The target was the uncharacterized protein YhaI from Bacillus subtilis.

Target sequence: MDSMDHRIERLEYYIQLLVKTVDMDRYPFYALLIDKGLSKEEGEAVMRICDELSEELATQKAQGFVTFDKLLALFAGQLNEKLDVHETIFALYEQGLYQELMEVFIDIMKHFD

Starting antibody Fv, numbered sequentially along each chain: VH: QVQLVQSGAEVKKPGASVKVSCKASGYTFTDSIMHWVRQAPGQGLEWIGYIIILFDFAYYNQKFKNRVTMTRDTSTSTAYMELSRLRSEDTAVYYCARFAGPSPFSGRGLDIWGQGTTLTVSS VL: DIQMTQSPSSLSASVGDRVTITCKASQSIIFLFKNRLNWYQQKPGKAPKLLIYAASKLESGVPSRFSGSGSGTDFTLTISPVQAEDFATYYCQQSRTSESTFGAGTKLELK

Predicted structure:
């Protein structure tokens, strides 16, 4: 009989084997979600935060804003507790997700010593 | 073909500043992260900081945070490190090194190094 | 920050020997399923040279007599067999965090 614990252990082993064969540096945001143990709902919530802030960025640019410090503060305040803000921003950027928004965030961050 | 060429040796007095240059060639400069590492005579390697070239984004070792500034000029493919308020213990060889990776948190190490710039701080 | 403790600080060997150098991190340096540990070789008067990245991946052009192993906090660089050109100082480095750190170095000397 294949218990739930044995099935989970086998799946975890298969994931470890797949990680050895996949270039995780090409998909750093997905790797981060897996590594930190975010659920599907939690991962989708991160994406929704980025969707909303990307829309707000576009709105503020159209209104003539040239600084966006408050958007980074909103991102950091809403981001899942399992995730580090800087690691998540670089992971999203390097995976090609929300690149305009992430570029703005990285630019703001360069002024924090 | 890929190389980092640093500026020449410097002799400075305590309290002065130094600016070391590191000119890159043979690769796309803006796709890289440049680290700065120093080595005092007879000592090991000490990490100073890095700059993400594309973003002009620098992160410094806390030991140096108030005295170091890292910049770059993408038009000349040159990175710079400036160290201020020099002390005799800043006497060292200073290296620039390219970080072969997609982000400051992940990558393949410092794969290309400059030849080093000797700084001597003495009264 | 993450401290890197290397041992031994120096060792003597003959050409043909098998040597091991140890590096211990104060906390795990696994990030995104990879050990963020690099090994460098430095000869006197020269810049360091990358040997191994991700704990066990050999950099292009580095001879296969160099190998790396370990995971999490405990790492080993192995040279077998030692050649005349391998007498140098070896450093480990963690790149797990923005504030990178090096071990103190291990000097490999001809016996």
């Amino acid at each position: 009989m294949d218990s739930m614990d044995h099935r989970i252990e086998r799946l975890e082993y298969y994931i470890q084997l797949l990680v050895k064969t996949v270039d995780m540096d090409r998909y750093p945001f997905y790797a981060l979600l897996i590594d930190k143990g975010l659920s599907k709902e939690e991962g989708e919530a991160v994406m929704r935060i980025c969707d909303e802030l990307s829309e707000e960025l576009a709105t503020q640019k159209a209104q003539g804003f040239v600084t966006f410090d408050k958007l980074l503060a909103l991102f950091a305040g809403q981001l899942n507790e399992k995730l580090d803000v800087h690691e998540t921003i670089f992971a999203l950027y390097e995976q090609g997700l929300y690149q305009e928004l992430m570029e703005v965030f990285i630019d703001i961050m360069k002024h924090f010593d | 073909q890929v190389q980092l060429v640093q500026s020449g040796a410097e002799v400075k007095k305590p309290g002065a500043s130094v600016k070391v240059s590191c000119k890159a060639s043979g690769y796309t400069f803006t796709d890289s992260i440049m680290h700065w590492v120093r080595q005092a005579p007879g000592q090991g390697l000490e990490w100073i900081g890095y700059i993400i070239i594309l973003f002009d984004f620098a992160y410094y070792n806390q030991k140096f945070k108030n005295r170091v500034t890292m910049t770059r000029d993408t038009s000349t493919s040159t990175a710079y490190m400036e160290l201020s308020r020099l002390r005799s213990e800043d006497t060292a060889v200073y290296y620039c090194a390219r970080f072969a990776g997609p982000s400051p948190f992940s990558g393949r190490g410092l794969d290309i190094w400059g030849q080093g710039t000797t700084l001597t701080v003495s009264s | 920050d993450i401290q890197m403790t290397q041992s031994p600080s120096s060792l003597s060997a003959s050409v043909g020997d098998r040597v091991t150098i140890t590096c211990k991190a104060s906390q795990s340096i696994i990030f995104l399923f990879k050990n963020r540990l690099n090994w460098y070789q430095q000869k006197p008067g020269k810049a360091p040279k990358l040997l191994i990245y991700a704990a066990s991946k050999l950099e292009s052009g580095v001879p296969s007599r160099f190998s790396g192993s370990g995971s999490g906090t405990d790492f080993t660089l192995t040279i077998s067999p030692v050649q005349a050109e391998d007498f140098a100082t070896y450093y480990c480095q963690q790149s797990r965090t923005s504030e990178s750190t090096f071990g103190a170095g291990t000097k490999l000397e001809l016996k």

All structures and changes in binding described here were predicted by computation, not measured.

## Design 1: VH 52, 102 and 104

VH I52V, P102D and P104L, placed in the starting design, left predicted binding where it was. VH Leu104 lay against target Phe90, as the proline had, and added a backbone hydrogen bond to target Glu94. However, VH Val52 lost contact with that phenylalanine and VH Asp102 with that glutamate, so gains and losses may have cancelled. The start remained the working design.

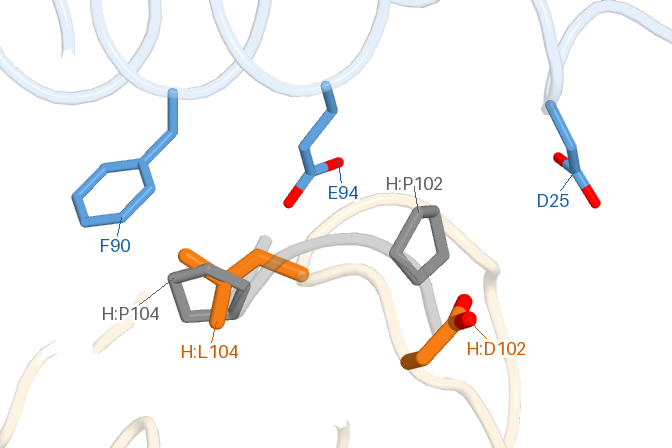
VH P104L and P102D are shown with target Asp25, Phe90 and Glu94, with old side chains gray, new ones orange and target residues blue. Throughout, dashed lines are the polar contacts of just the one model drawn; only those that persist from model to model count as bonds in the text.

## Design 2: VH 55, 56 and 102

With VH F55I, D56L and P102H, the binder likely ranked alongside the working design. The smaller VH Ile55 still reached target Tyr93 but no longer Ile106, and VH His102 only grazed target Glu94. New backbone hydrogen bonds from VH 55 and 56 to target Lys110 perhaps compensated. The mutations were not kept.

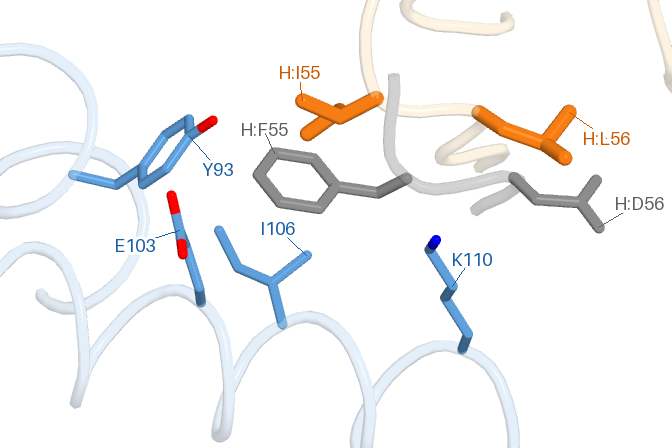
VH F55I and D56L are shown with target Tyr93, Glu103, Ile106 and Lys110.

## Design 3: VH 54 and VL 32

With VH L54K and VL L32A, predicted affinity seemed slightly higher than that of the working design. VH Lys54 hydrogen-bonded to target Tyr93, which the leucine had only brushed. VL Ala32 traded contacts with target Pro28, Ala31 and Leu32 for one with Met24. A polar partner plausibly suited the tyrosine, although neither mutation was tested alone. This became the working design.

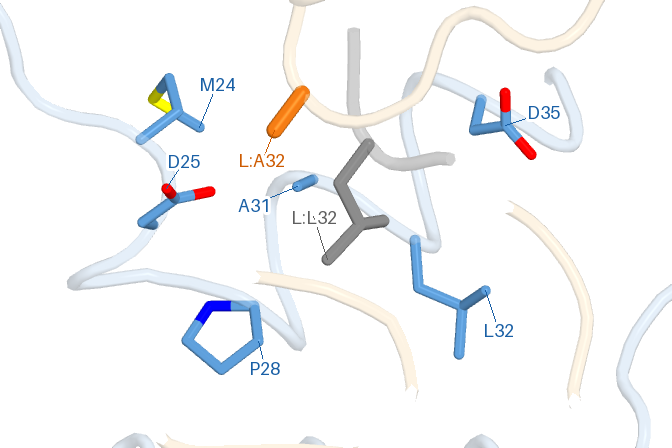
VL L32A is shown with target Met24, Pro28, Ala31 and Leu32.

## Design 4: VH 108 and VL 36

Computed affinity after VH R108E and VL R36H stood level with that of the working design. VL His36 lost the arginine's salt bridge to target Asp25, and VH Glu108 brought a negative charge near that aspartate. Both looked unfavorable, but new packing of VH Phe105 against target Pro28, Phe90 and Ala91 may have offset them. Neither was kept.

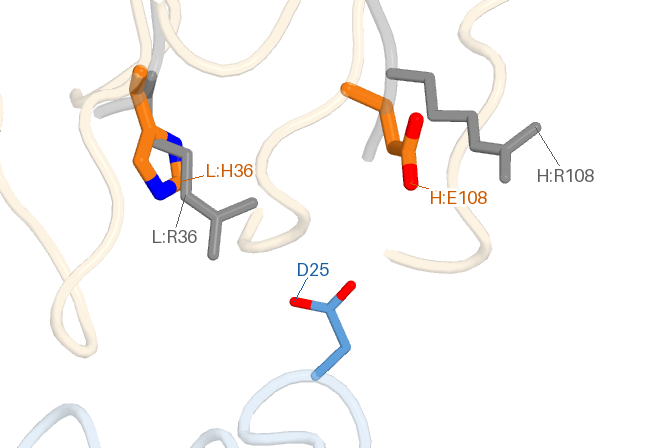
VH R108E and VL R36H are shown with target Asp25.

## Design 5: VL 33 and 36

In the VL F33Y and R36H variant, the binder's predicted hold was weaker. VL Tyr33 stayed against target Val19 and Ile34 but exchanged Met24 for Ile15. VL 36 again lost its salt bridge, and the binder shifted on the target. Since R36H had been tolerated in design 4, the likelier cause was the tyrosine's hydroxyl, a group costly to bury among nonpolar side chains. The variant was dropped.

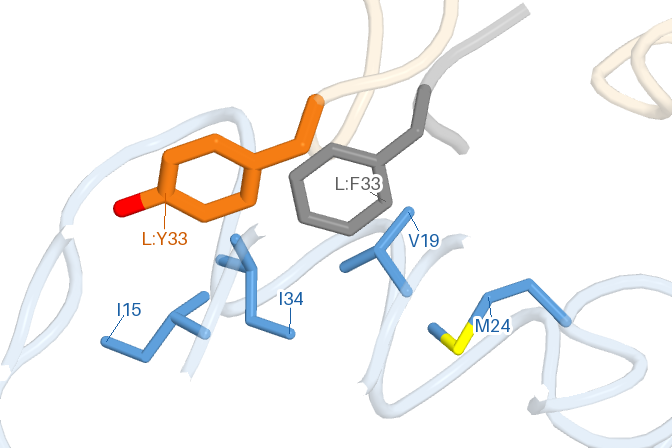
VL F33Y is shown with target Ile15, Val19, Met24 and Ile34.

## Design 6: VH 99, VL 34 and 96

Placing VH F99H, VL K34R and VL R96K in the working design left modelled binding unchanged. VL Arg34 hydrogen-bonded to the backbone of target Val19 and Val22, replacing salt bridges to Asp23 and Asp25. VL Lys96 lost the bridges to target Asp35 and Glu87, while VH 99 made no lasting contact in either form. Wider packing by VH Phe105 may again have compensated. Nothing was carried forward.

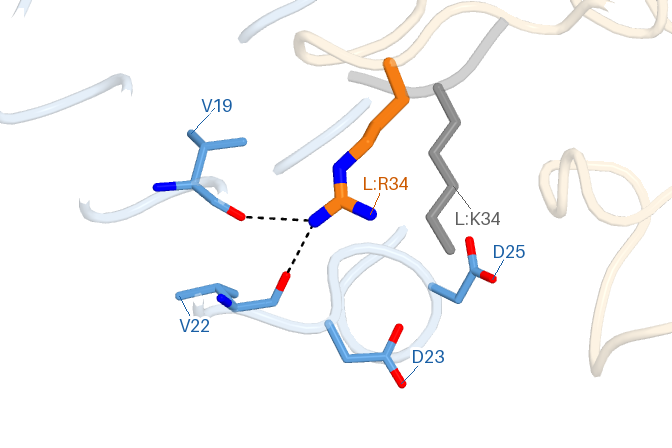
VL K34R is shown with target Val19, Val22, Asp23 and Asp25.

## Design 7: VH 55 and 105

With VH F55E and F105N, the binder was predicted to rank below the working design. VH Glu55 hydrogen-bonded to target Tyr93 but lost Ile106, and VH Lys54 gave up its own bond to that tyrosine. VH Asn105 replaced packing against target Glu87 with a hydrogen bond. The polar contacts apparently did not repay the loss of two aromatic rings, and both phenylalanines were retained.

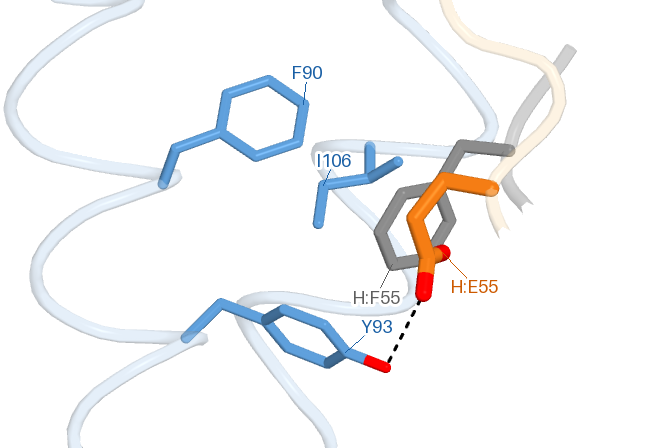
VH F55E is shown with target Phe90, Tyr93 and Ile106.

## Design 8: VH 55 and 106

The VH F55W and S106Y variant seemingly had the same predicted affinity as the working design. VH Trp55 kept target Tyr93 and Ile106 and also reached Glu103. VH Tyr106 still touched target Asp25, adding a hydrogen bond to its backbone and contact with Pro28. The contacts did not explain why this brought no gain. The working design stayed as it was.

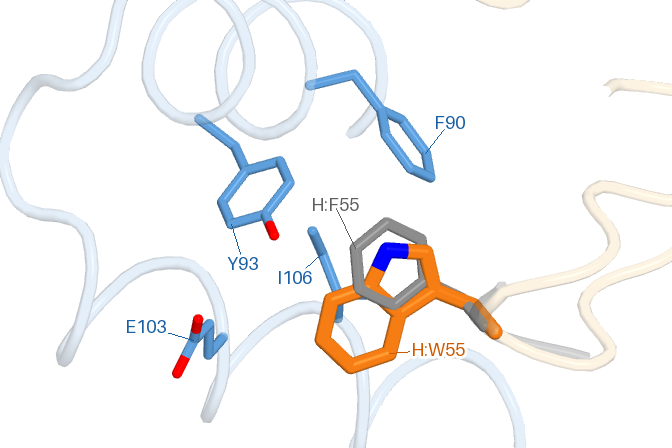
VH F55W is shown with target Phe90, Tyr93, Glu103 and Ile106.

## Design 9: VH 54 and 103

Expected affinity after VH K54V and S103D stood below that of the working design. VH Val54 could not supply the lysine's hydrogen bond to target Tyr93. VH Asp103 pressed a negative charge against target Glu94, which the serine had scarcely reached. The lost bond, the repulsion or both could have been responsible, and neither mutation was kept.

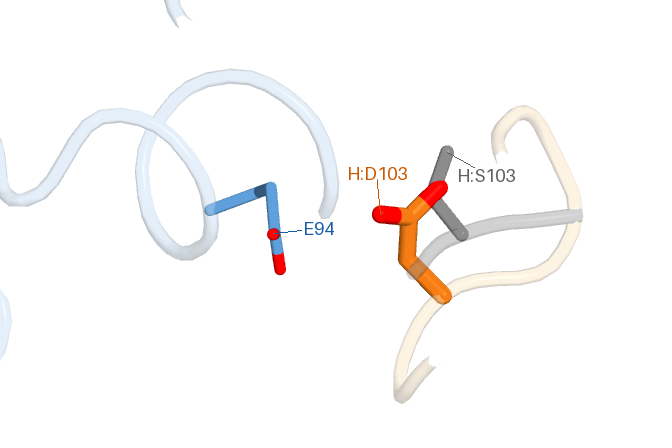
VH S103D is shown with target Glu94.

## Design 10: VH 104 and VL 96

In the VH P104L and VL R96K variant, the binder's predicted hold was far stronger. VH Pro104 had no stable contact in the working design, whereas the leucine rested on target Phe90 and made a backbone hydrogen bond to Glu94. Unlike proline, leucine has a backbone NH to donate. Beside it, VH Ser103 gained a hydrogen bond to target Glu94, and VH Phe105 met target Pro28 and Phe90.

VL Lys96 kept the salt bridge to target Asp35, lost the one to Glu87 and escaped the like charge of target Lys36. Each mutation had appeared without net benefit in other company, in designs 1 and 6, so neither could be credited alone. This became the working design.

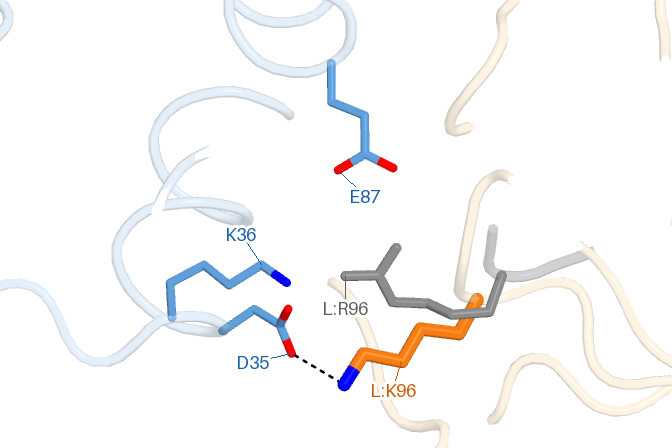
VL R96K is shown with target Asp35, Lys36 and Glu87.

## Design 11: VH 54 and 59

VH K54V and Y59T, placed in the working design, shifted predicted binding unfavorably. VH Val54 lost an already faint contact with target Tyr93. The short VH Thr59 no longer reached target His86, and VL Ser98 lost hydrogen bonds to target His86 and Glu87. This suggested a role for the aromatic ring at VH 59, although K54V had now appeared in two poorer designs. Both mutations were discarded.

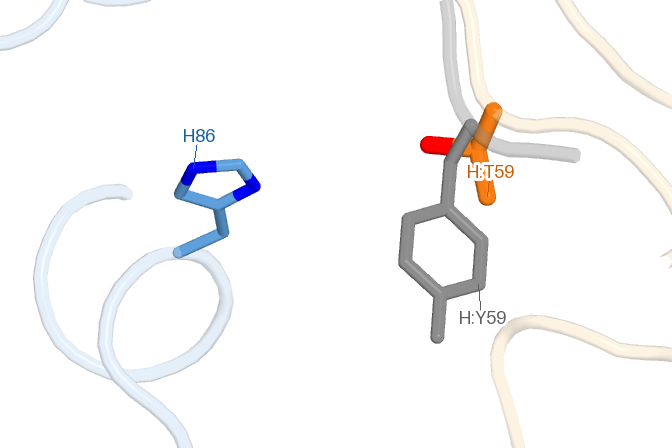
VH Y59T is shown with target His86.

## Design 12: VH 99, VL 34 and 99

With VH F99H, VL K34R and VL E99P, the binder likely ranked slightly above the working design. VL Arg34 preserved the salt bridge to target Asp25, while VL Arg36 lost its own. Position 99 made no lasting target contact in either chain, before or after, so the contacts left the small gain unexplained. All three mutations were carried forward.

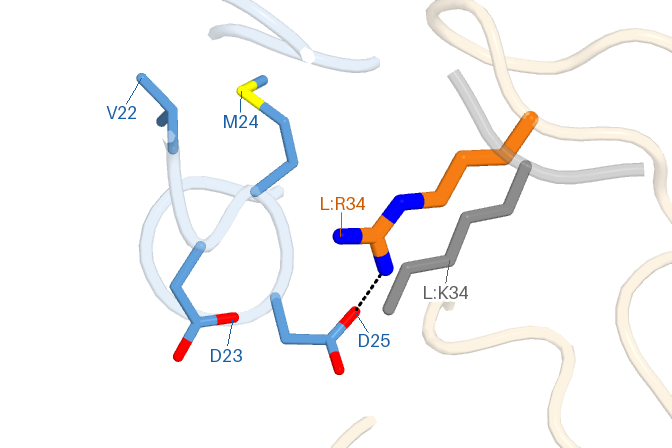
VL K34R is shown with target Val22, Asp23, Met24 and Asp25.

## Design 13: VH 52 and VL 33

For the VH I52W and VL F33Y variant, modelled affinity seemed lower than that of the working design. VH Trp52 extended from target Phe90 to Tyr93 and Glu94, but VH Phe55 lost target Phe90 and VH Tyr59 lost target His86, possibly through crowding. VL Tyr33 met the same nonpolar residues as the phenylalanine had, and its hydroxyl may again have been a burden. Neither mutation was kept.

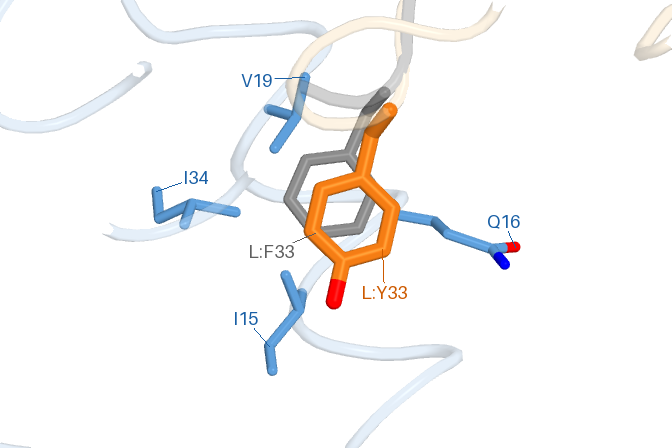
VL F33Y is shown with target Ile15, Gln16, Val19 and Ile34.

## Design 14: VH 52 and VL 30

Predicted affinity after VH I52V and VL I30T stood level with that of the working design. VH Val52 still reached target Phe90, and VL 30 only skimmed target Asp35 in either form. Little seemed to depend on these substitutions, and they were not adopted.

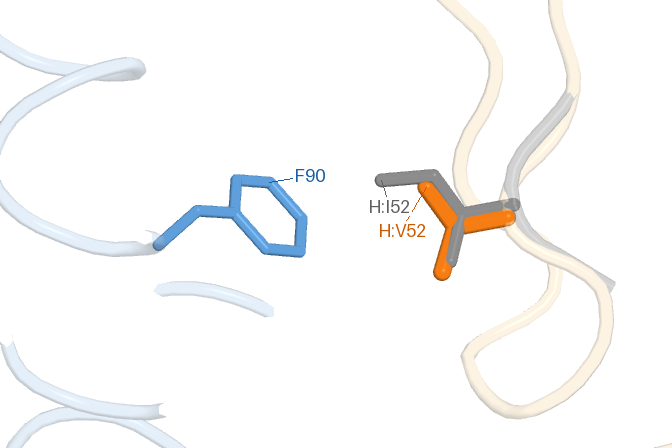
VH I52V is shown with target Phe90.

## What the predictions favored

The best overall was design 12, whose predicted binding was far better than the start's. It carried VH L54K, F99H and P104L with VL L32A, K34R, R96K and E99P.

Final sequence: VH: QVQLVQSGAEVKKPGASVKVSCKASGYTFTDSIMHWVRQAPGQGLEWIGYIIIKFDFAYYNQKFKNRVTMTRDTSTSTAYMELSRLRSEDTAVYYCARHAGPSLFSGRGLDIWGQGTTLTVSS VL: DIQMTQSPSSLSASVGDRVTITCKASQSIIFAFRNRLNWYQQKPGKAPKLLIYAASKLESGVPSRFSGSGSGTDFTLTISPVQAEDFATYYCQQSKTSPSTFGAGTKLELK

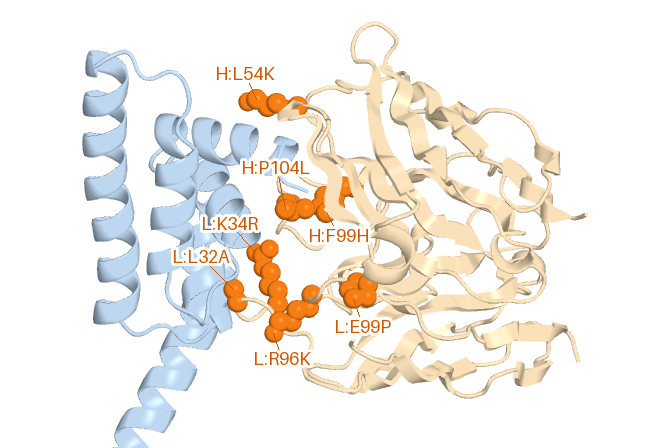
The final complex is shown with the target pale blue, the binder pale orange and side chains that differ from the start as orange spheres.

In VH, the predictions favored nonpolar side chains around target Phe90: a modest aliphatic at 52, leucine at 104 and phenylalanines at 55, 57 and 105, with isoleucine or tryptophan also tolerated at 55. Around these, they favored VH Lys54 beside target Tyr93, VH Tyr59 against target His86, and hydrogen bonds to target Glu94 from VH Ser103 and the VH 104 backbone.

In VL, they favored Phe31 against target Ala31 and Leu32, and VL Phe33 among target Ile15, Val19 and Ile34. Positive side chains at VL 34 and 96 paired with target Asp25 and Asp35, respectively.

The changes to avoid were tyrosine at VL 33, tryptophan at VH 52, valine at VH 54, threonine at VH 59, an acid at VH 103, and polar replacements at VH 55 and 105 together. Because mutations always came in groups, each of these preferences remained an inference.